User: The target is a STAS domain-containing protein from Pseudonocardiaceae.

Target sequence: MTLYTKVEMDDDEATVTLTGYAGQEAVLTLDQLISAVALLPVRRLVFDLERLTALPSAGIRSLLMAHQTAGPGLRIEITGARGAVAETIQLSGFSGVSAPPIALVA

Starting nanobody, numbered sequentially along its chain: QVQLVESGGGLVQAGGSLRLSCAASGFTFGILAAAWYRQAPGKEREWVAAILVEYDVTRYADSVKGRFTISRDNAKNTVYLQMNSLKPEDTAVYYCNVGIAVSLYEFRQYWGQGTQVTVSA

In silico complex, binder last:
């Protein structure tokens, strides 16, 4: 079971699609990906989690931290989380943050 | 210690071509992302091109699309900017900006010192 990542760019938007199952080793890969994509001259960065079946809580914290702490001129959004991933996001206690809401799939 | 060496600038006539290079050394992991910026006298620095290395995703400013190409050679840890159909408006100091994984957990950005490109009419 493996994490697959895809990066697509259109105009000033980047979309990072996460697919499959991420174990603990994939958290380091995710941290590096988040850092590298932040160098791109985009105003909107979307993490699409619709096809992501599992991600360790450390990886979810990395995404939430990026979402919450994005600098001026960059909006980081997280969409499509479902199942265990959505549950973990909810349990991570991101309520009360001033960042844009995370779009979960019901 | 990470070192960046920029080269390939110079004087060229309008319509000509130049290839800029940004070679990086002194690290264990690789270049993850890179960008080229330029700054003309009296103007703010502007972004020109970017590449996300692992995914081979490239992006260009509208003013250079179709004329400039960003690329890399992973074996040489070098990023390139091929500049074709040069115009006097392309005259500027060009800077590379590279993002490097210096360890498993550490990502750092580095800037080159700049190389002058002058395009005469």
């Amino acid at each position: 079971m493996t994490l697959y990542t895809k990066v697509e760019m259109d105009d000033d938007e980047a979309t990072v699609t996460l697919t499959g199952y991420a174990g603990q080793e994939a958290v380091l890969t995710l941290d590096q990906l988040i850092s590298a994509v932040a160098l791109l001259p985009v105003r909107r960065l979307v993490f699409d989690l619709e096809r992501l079946t599992a991600l360790p809580s450390a990886g979810i914290r990395s995404l939430l931290m990026a979402h919450q702490t994005a600098g001026p001129g960059l909006r980081i959004e997280i969409t499509g989380a479902r199942g265990a991933v959505a549950e973990t996001i909810q349990l991570s206690g991101f309520s009360g943050v001033s960042a844009p809401p995370i779009a979960l799939v019901a | 210690q990470v070192q960046l060496v920029e080269s390939g600038g110079g004087l060229v006539q309008a319509g000509g071509s130049l290839r800029l290079s940004c070679a990086a050394s002194g690290f264990t992991f690789g270049i993850l992302a890179a960008a080229w910026y330029r700054q003309a006298p009296g103007k703010e620095r502007e972004w020109v091109a970017a590449i996300l290395v692992e995914y081979d995703v490239t992006r260009y400013a509208d003013s250079v699309k179709g004329r400039f190409t960003i690329s890399r050679d992973n074996a040489k840890n070098t990023v390139y900017l091929q500049m074709n159909s040069l115009k006097p408006e392309d005259t500027a100091v060009y800077y590379c900006n590279v993002g490097i994984a210096v360890s498993l957990y550490e990502f750092r950005q580095y800037w080159g010192q700049g190389t002058q490109v002058t395009v005469s009419a």

Reply: Every structure and binding effect here comes from computer prediction, not laboratory measurement.

User: Are the nanobody swaps I51L and Y55L together neutral for binding?

Reply: No, they are predicted to be very detrimental. In CDR2, I51 only grazes target L40, but Y55 hydrogen-bonds to target T5 and lies against T5, K6, V7 and L33. The mutant has no reliable pose. Leucine's side chain cannot make that hydrogen bond, a plausible cause, so the starting design remains the current lead.

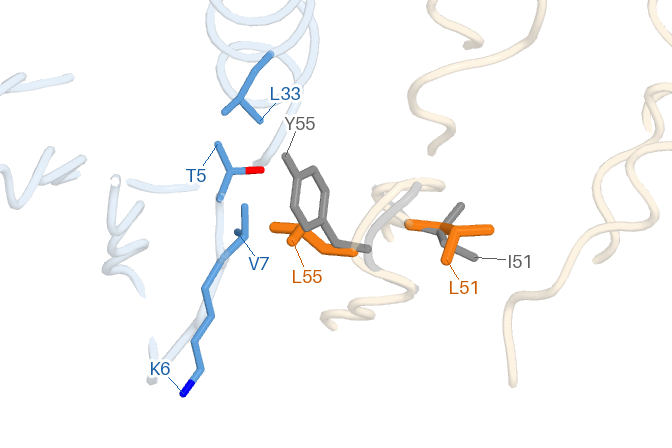
Y55L and I51L overlaid on the earlier pose near target T5, K6, V7 and L33, with old side chains gray, new ones orange and target residues blue. Throughout, dashed lines are the polar contacts of just the one model drawn; the text follows the consensus of the predictions, so the two can differ.

User: With A33P and L104I, would the binder lose grip?

Reply: Yes, its predicted grip loosens sharply. A33 in CDR1 rests on target A36 and L39, while the backbone of L104 in CDR3 hydrogen-bonds to target Q32. No convincing complex emerges. Proline or the beta-branched isoleucine may distort the backbone supporting these contacts.

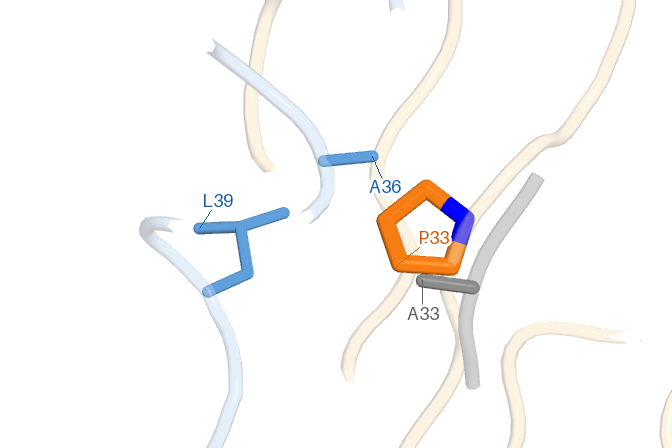
A33P with target A36 and L39.

User: Which way does binding move with A33L, I51R and L104F?

Reply: Downward, in the prediction. The binding position becomes uncertain. Leucine could crowd target A36 and L39, arginine puts a charge at a hydrophobic position near target L40, and phenylalanine adds bulk where the recognizable contact comes from the backbone. Any could contribute.

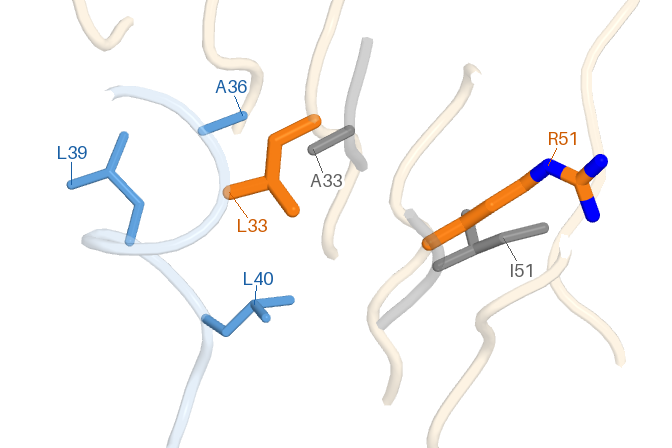
A33L and I51R with target A36, L39 and L40.

User: Does the A50N, L52F, V57A mutant retain, exceed or fall short of the current lead's binding?

Reply: It is predicted to fall far short. These CDR2 residues cover a hydrophobic patch: A50 meets target P41, L52 meets target V7, A36, V37 and L40, and V57 meets target M9. Adding polarity, enlarging the center and trimming the edge may spoil that fit, and no dependable pose remains.

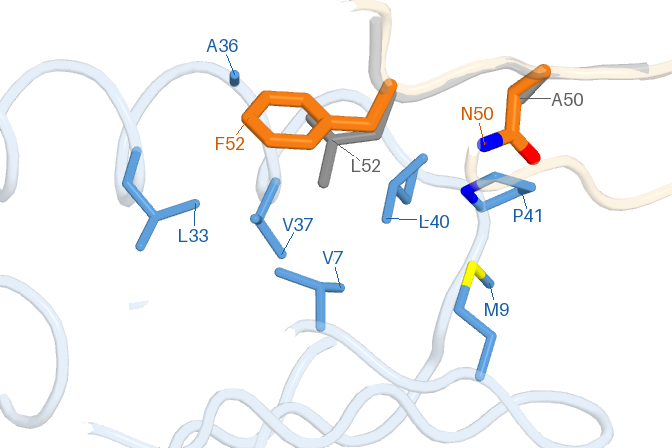
L52F and A50N overlaid on the earlier pose near target V7, A36, V37, L40 and P41.

User: Where does L52F with F107G stand against the current lead?

Reply: Far behind in predicted binding. The mutant finds no clear placement. Glycine removes the CDR3 ring covering target S35, A36 and L39, while phenylalanine at 52 may be too bulky between the target's strand and helix. Neither is tested alone.

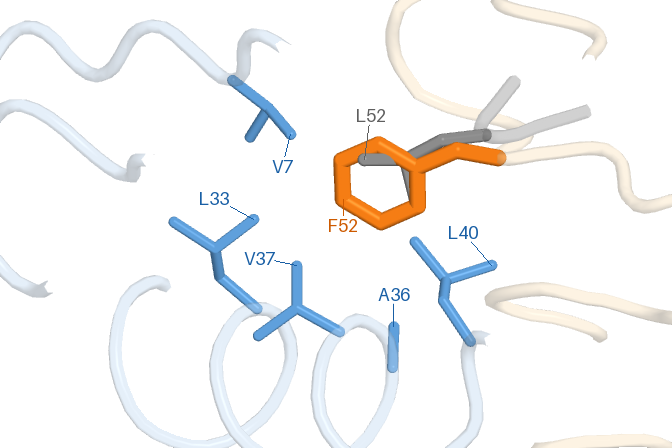
L52F with target V7, L33, A36, V37 and L40.

User: Do A101Y and Y105V make a weaker binder?

Reply: Yes, weaker by prediction. In CDR3, A101 just brushes target Q32, and Y105 leans on target L28. The new pose is unreliable, but tyrosine might be too large at 101, or valine too short at 105.

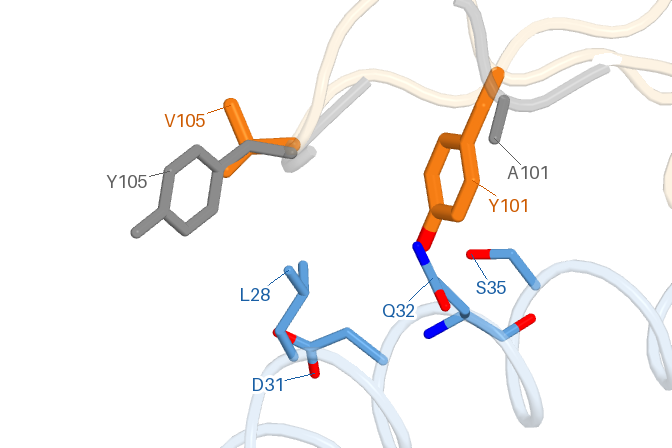
A101Y and Y105V with target L28, D31, Q32 and S35.

User: Is the combination of A33Q, Y55W and L104Y neutral?

Reply: No, it is predicted to be strongly detrimental. No trustworthy arrangement appears. Glutamine brings a polar group toward the nonpolar target A36 and L39, and tryptophan may not reproduce tyrosine's hydrogen bond to target T5. The part played by L104Y is unclear.

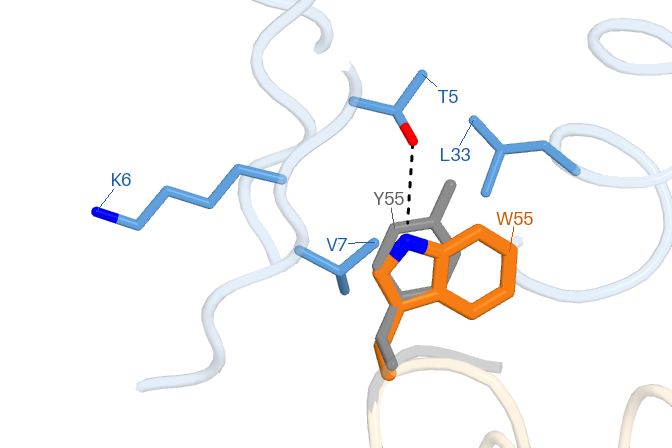
Y55W with target T5, K6, V7 and L33.

User: Would Y55H with F107D loosen the grip?

Reply: No, the predicted grip tightens, and this becomes the current lead. H55 keeps the hydrogen bond to target T5 and the packing along T5, K6 and V7, though not target L33. D107 gives up target A36 and L39 but hydrogen-bonds to target S35. Binder R59 also loses its salt bridge to target D11. The new hydrogen bond may help, but with so much lost, the contacts do not fully explain the gain.

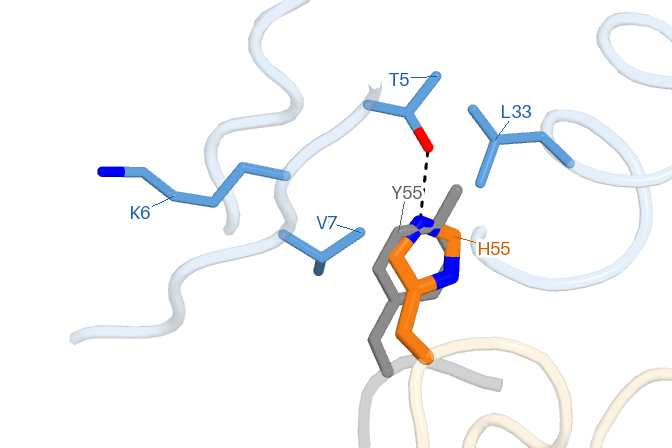
Y55H with target T5, K6, V7 and L33.

User: In which direction do A33F and G99S take binding?

Reply: Steeply downward, as computed. A33 already sits against target A36 and L39, and G99 in CDR3 skims that same L39. Enlarging both may push the helix away, though the resulting pose is too uncertain to show it.

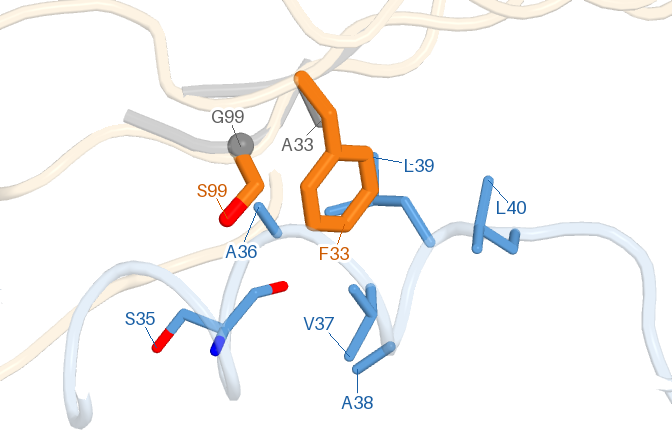
A33F and G99S overlaid on the earlier pose near target A36, L39 and L40.

User: Does H55N with D107K match, beat or trail the current lead?

Reply: It trails badly in the prediction. The binder no longer settles in a credible position. Asparagine can hydrogen-bond but has no ring to lay along target T5 to V7, and lysine replaces the short, acidic partner of target S35 with a long, positive one. Either could matter.

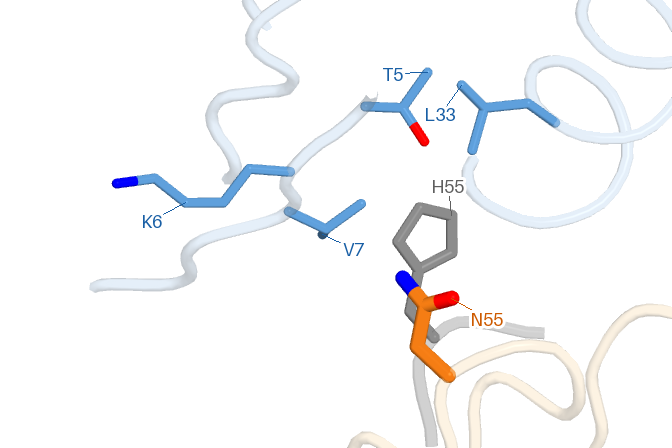
H55N overlaid on the earlier pose near target T5, K6, V7 and L33.

User: How does L52M, H55V, R59I compare with the current lead?

Reply: Its predicted binding is far behind, with no firm pose. Valine and isoleucine cannot supply the side-chain hydrogen bonds that H55 makes to target T5 and R59 makes to the backbone of target M9. Flexible methionine may also fit target V7, A36 and V37 less snugly than leucine.

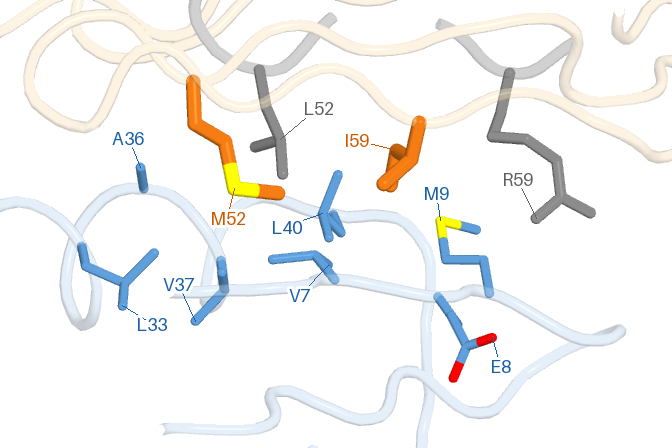
L52M and R59I with target V7, M9, A36 and V37.

User: Do A33V and D107F weaken the binder?

Reply: No, it is predicted to be much stronger, and becomes the current lead. V33 meets target A36 and L39 as alanine does, probably filling the space better. F107 trades the hydrogen bond to target S35 for renewed packing across S35, A36 and L39, so both swaps put hydrophobic surface on the same stretch of helix. Binder R59 also gains a hydrogen bond to the backbone of target P41.

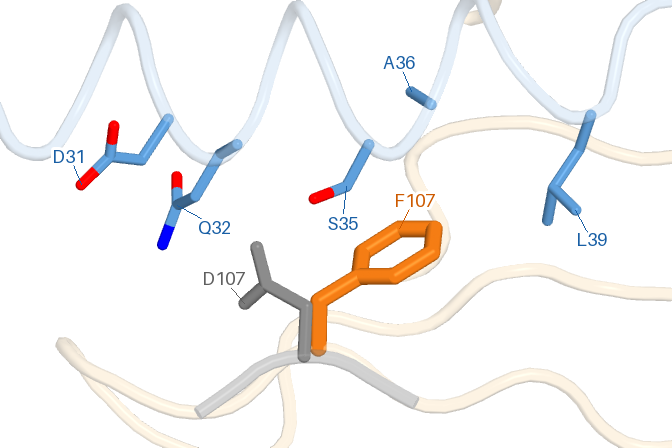
D107F with target D31, Q32, S35, A36 and L39.

User: Are A101L, V102I and L104P neutral together?

Reply: No, they are predicted to be beneficial, and all three join the current lead. L101 packs against target Q32, which alanine hardly reaches. P104 keeps the backbone hydrogen bond to that glutamine and may stiffen CDR3. Position 102 has no lasting target contact before or after, while binder L32 gains contact with target A36. The credit cannot be divided among the swaps.

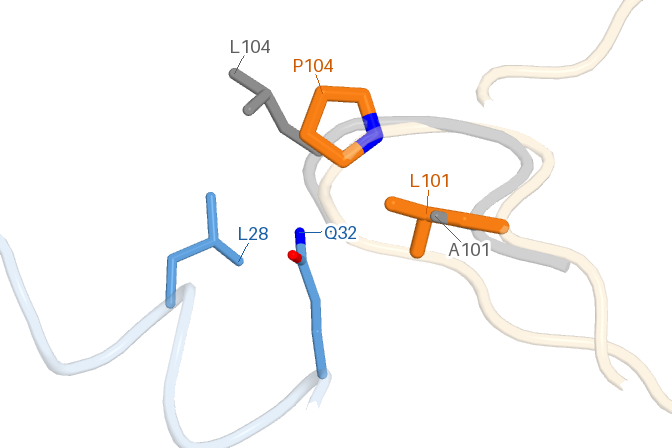
L104P and A101L with target L28 and Q32.

User: Would V33A, H55Y and E106D cost the binder grip?

Reply: Yes, the modelled grip loosens. A33 keeps target A36 but loses L39. Y55 reaches target L33 but loses target K6 and the hydrogen bond to T5. Position 106 stays off the target, and binder L52 gains target L40. The losses at 33 and 55 seem the likeliest explanation.

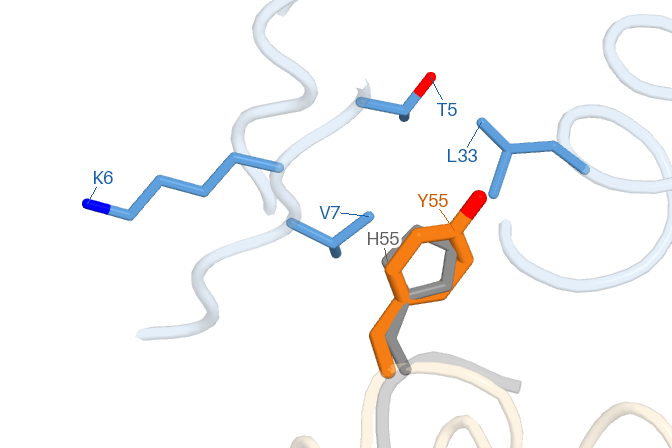
H55Y with target T5, K6, V7 and L33.

User: Which way do R59S, L101W and F107I shift binding?

Reply: Far downward, by prediction. The complex becomes ill-defined. Serine is probably too short to replace R59, which in the current lead lies on target M9 and D11 and hydrogen-bonds to the D11 backbone. Tryptophan may crowd target Q32, and isoleucine lacks the flat ring that covers target S35, A36 and L39.

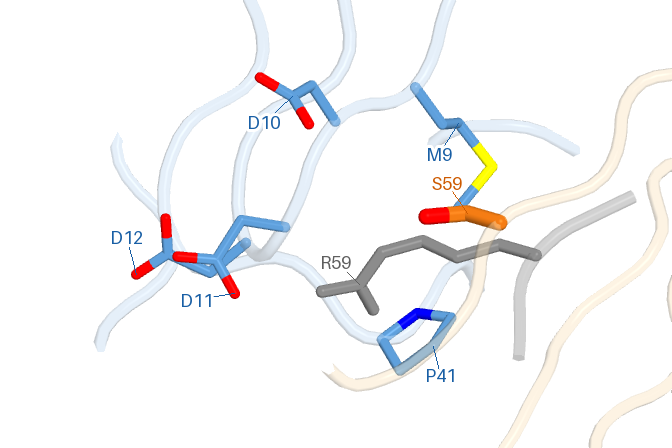
R59S with target M9, D10, D11, D12 and P41.

User: Does L32P with Y105F retain, exceed or fall short of the current lead's binding?

Reply: It is predicted to fall short. Binder P32 keeps target A36 but loses target Q32, and binder L52 slips off target A36. F105 still rests on target L28, as tyrosine does. That points toward the proline, without isolating it.

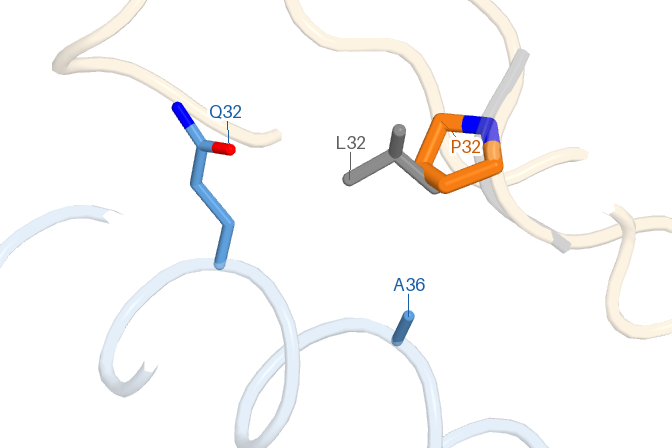
L32P with target Q32 and A36.

User: Where does V33A with I100L stand?

Reply: Behind the current lead in predicted binding. A33 still touches target A36 and L39, and neither residue at 100 holds a lasting contact, but binder F107 loses target L39. Both mutants that return 33 to alanine weaken and lose a contact with that leucine, suggesting valine supports the packing there.

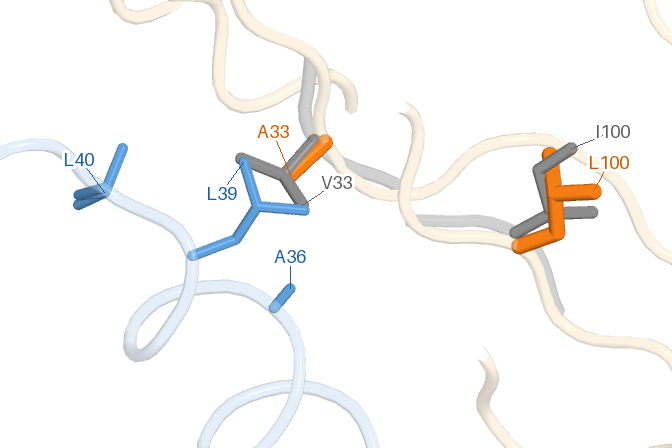
V33A and I100L with target A36, L39 and L40.

User: Do L32E and H55L make a weaker binder?

Reply: Yes, a much weaker one is predicted, with no believable pose. Glutamate puts a charge where leucine packs against target Q32 and A36, while leucine at 55 cannot replace histidine's hydrogen bond to target T5.

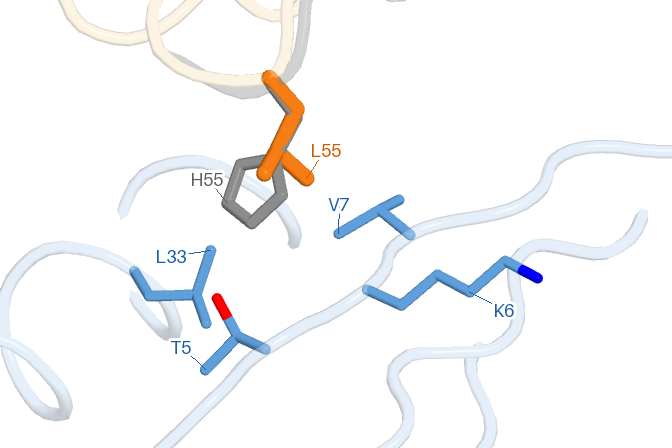
H55L overlaid on the earlier pose near target T5, K6, V7 and L33.

User: Is the L32Y, L52W, R59I mutant neutral?

Reply: No, the predicted effect is severely detrimental. Its placement is unresolved. Two large rings replace leucines that both touch target A36, which may overcrowd the helix face, and isoleucine cannot make arginine's hydrogen bond to the backbone of target D11.

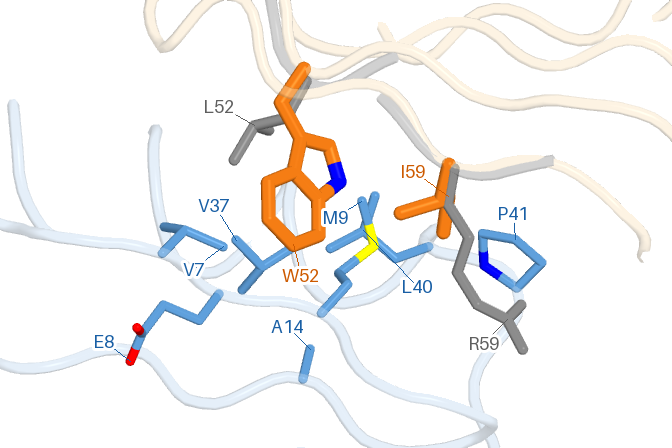
L52W and R59I overlaid on the earlier pose near target V7, M9, V37, L40 and P41.

User: Which design is best overall?

Reply: The one carrying A33V, Y55H, A101L, V102I and L104P. It is predicted to bind far better than the start, with a confidently modelled interface.

Final sequence: QVQLVESGGGLVQAGGSLRLSCAASGFTFGILVAAWYRQAPGKEREWVAAILVEHDVTRYADSVKGRFTISRDNAKNTVYLQMNSLKPEDTAVYYCNVGILISPYEFRQYWGQGTQVTVSA

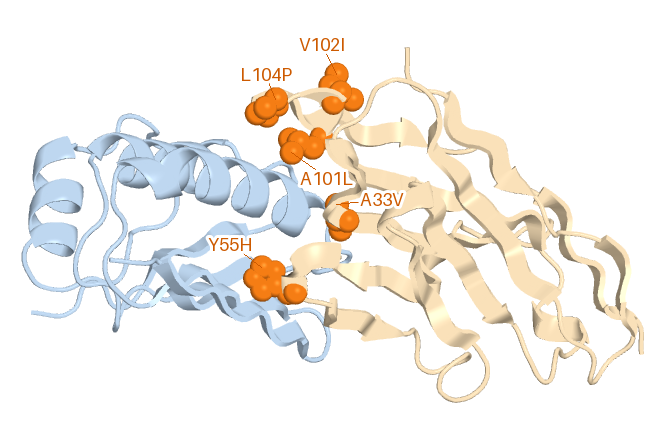
The whole final complex, with the target pale blue, the binder pale orange and side chains that differ from the start as orange spheres.

User: What does this target want from a binder?

Reply: The predictions favor close hydrophobic packing on its helix and neighboring strand, with hydrogen bonds around the edges. Target A36 and L39 are central, covered by binder V33 and F107, with binder L32 and Q109 alongside. Binder L52 bridges that helix and target V7, V57 covers target V7 and M9, and W47 and A50 meet target P41.

At the edges, the predictions favor a compact hydrogen-bonding ring, histidine, at binder 55 for target T5, and a long arginine at 59 for target M9 and D11. Target Q32 suits leucine at binder 101 and a backbone hydrogen bond from 104, where proline fits, while binder Y105 covers target L28.

The predictions argue against anything larger than valine at 33, large rings at 52 or 101, aliphatic residues at 55, and replacing L32 or R59. Position 107 tolerates aspartate in one improved mutant, though the best has phenylalanine. Because every mutant combines swaps, these preferences are inferences rather than isolated effects.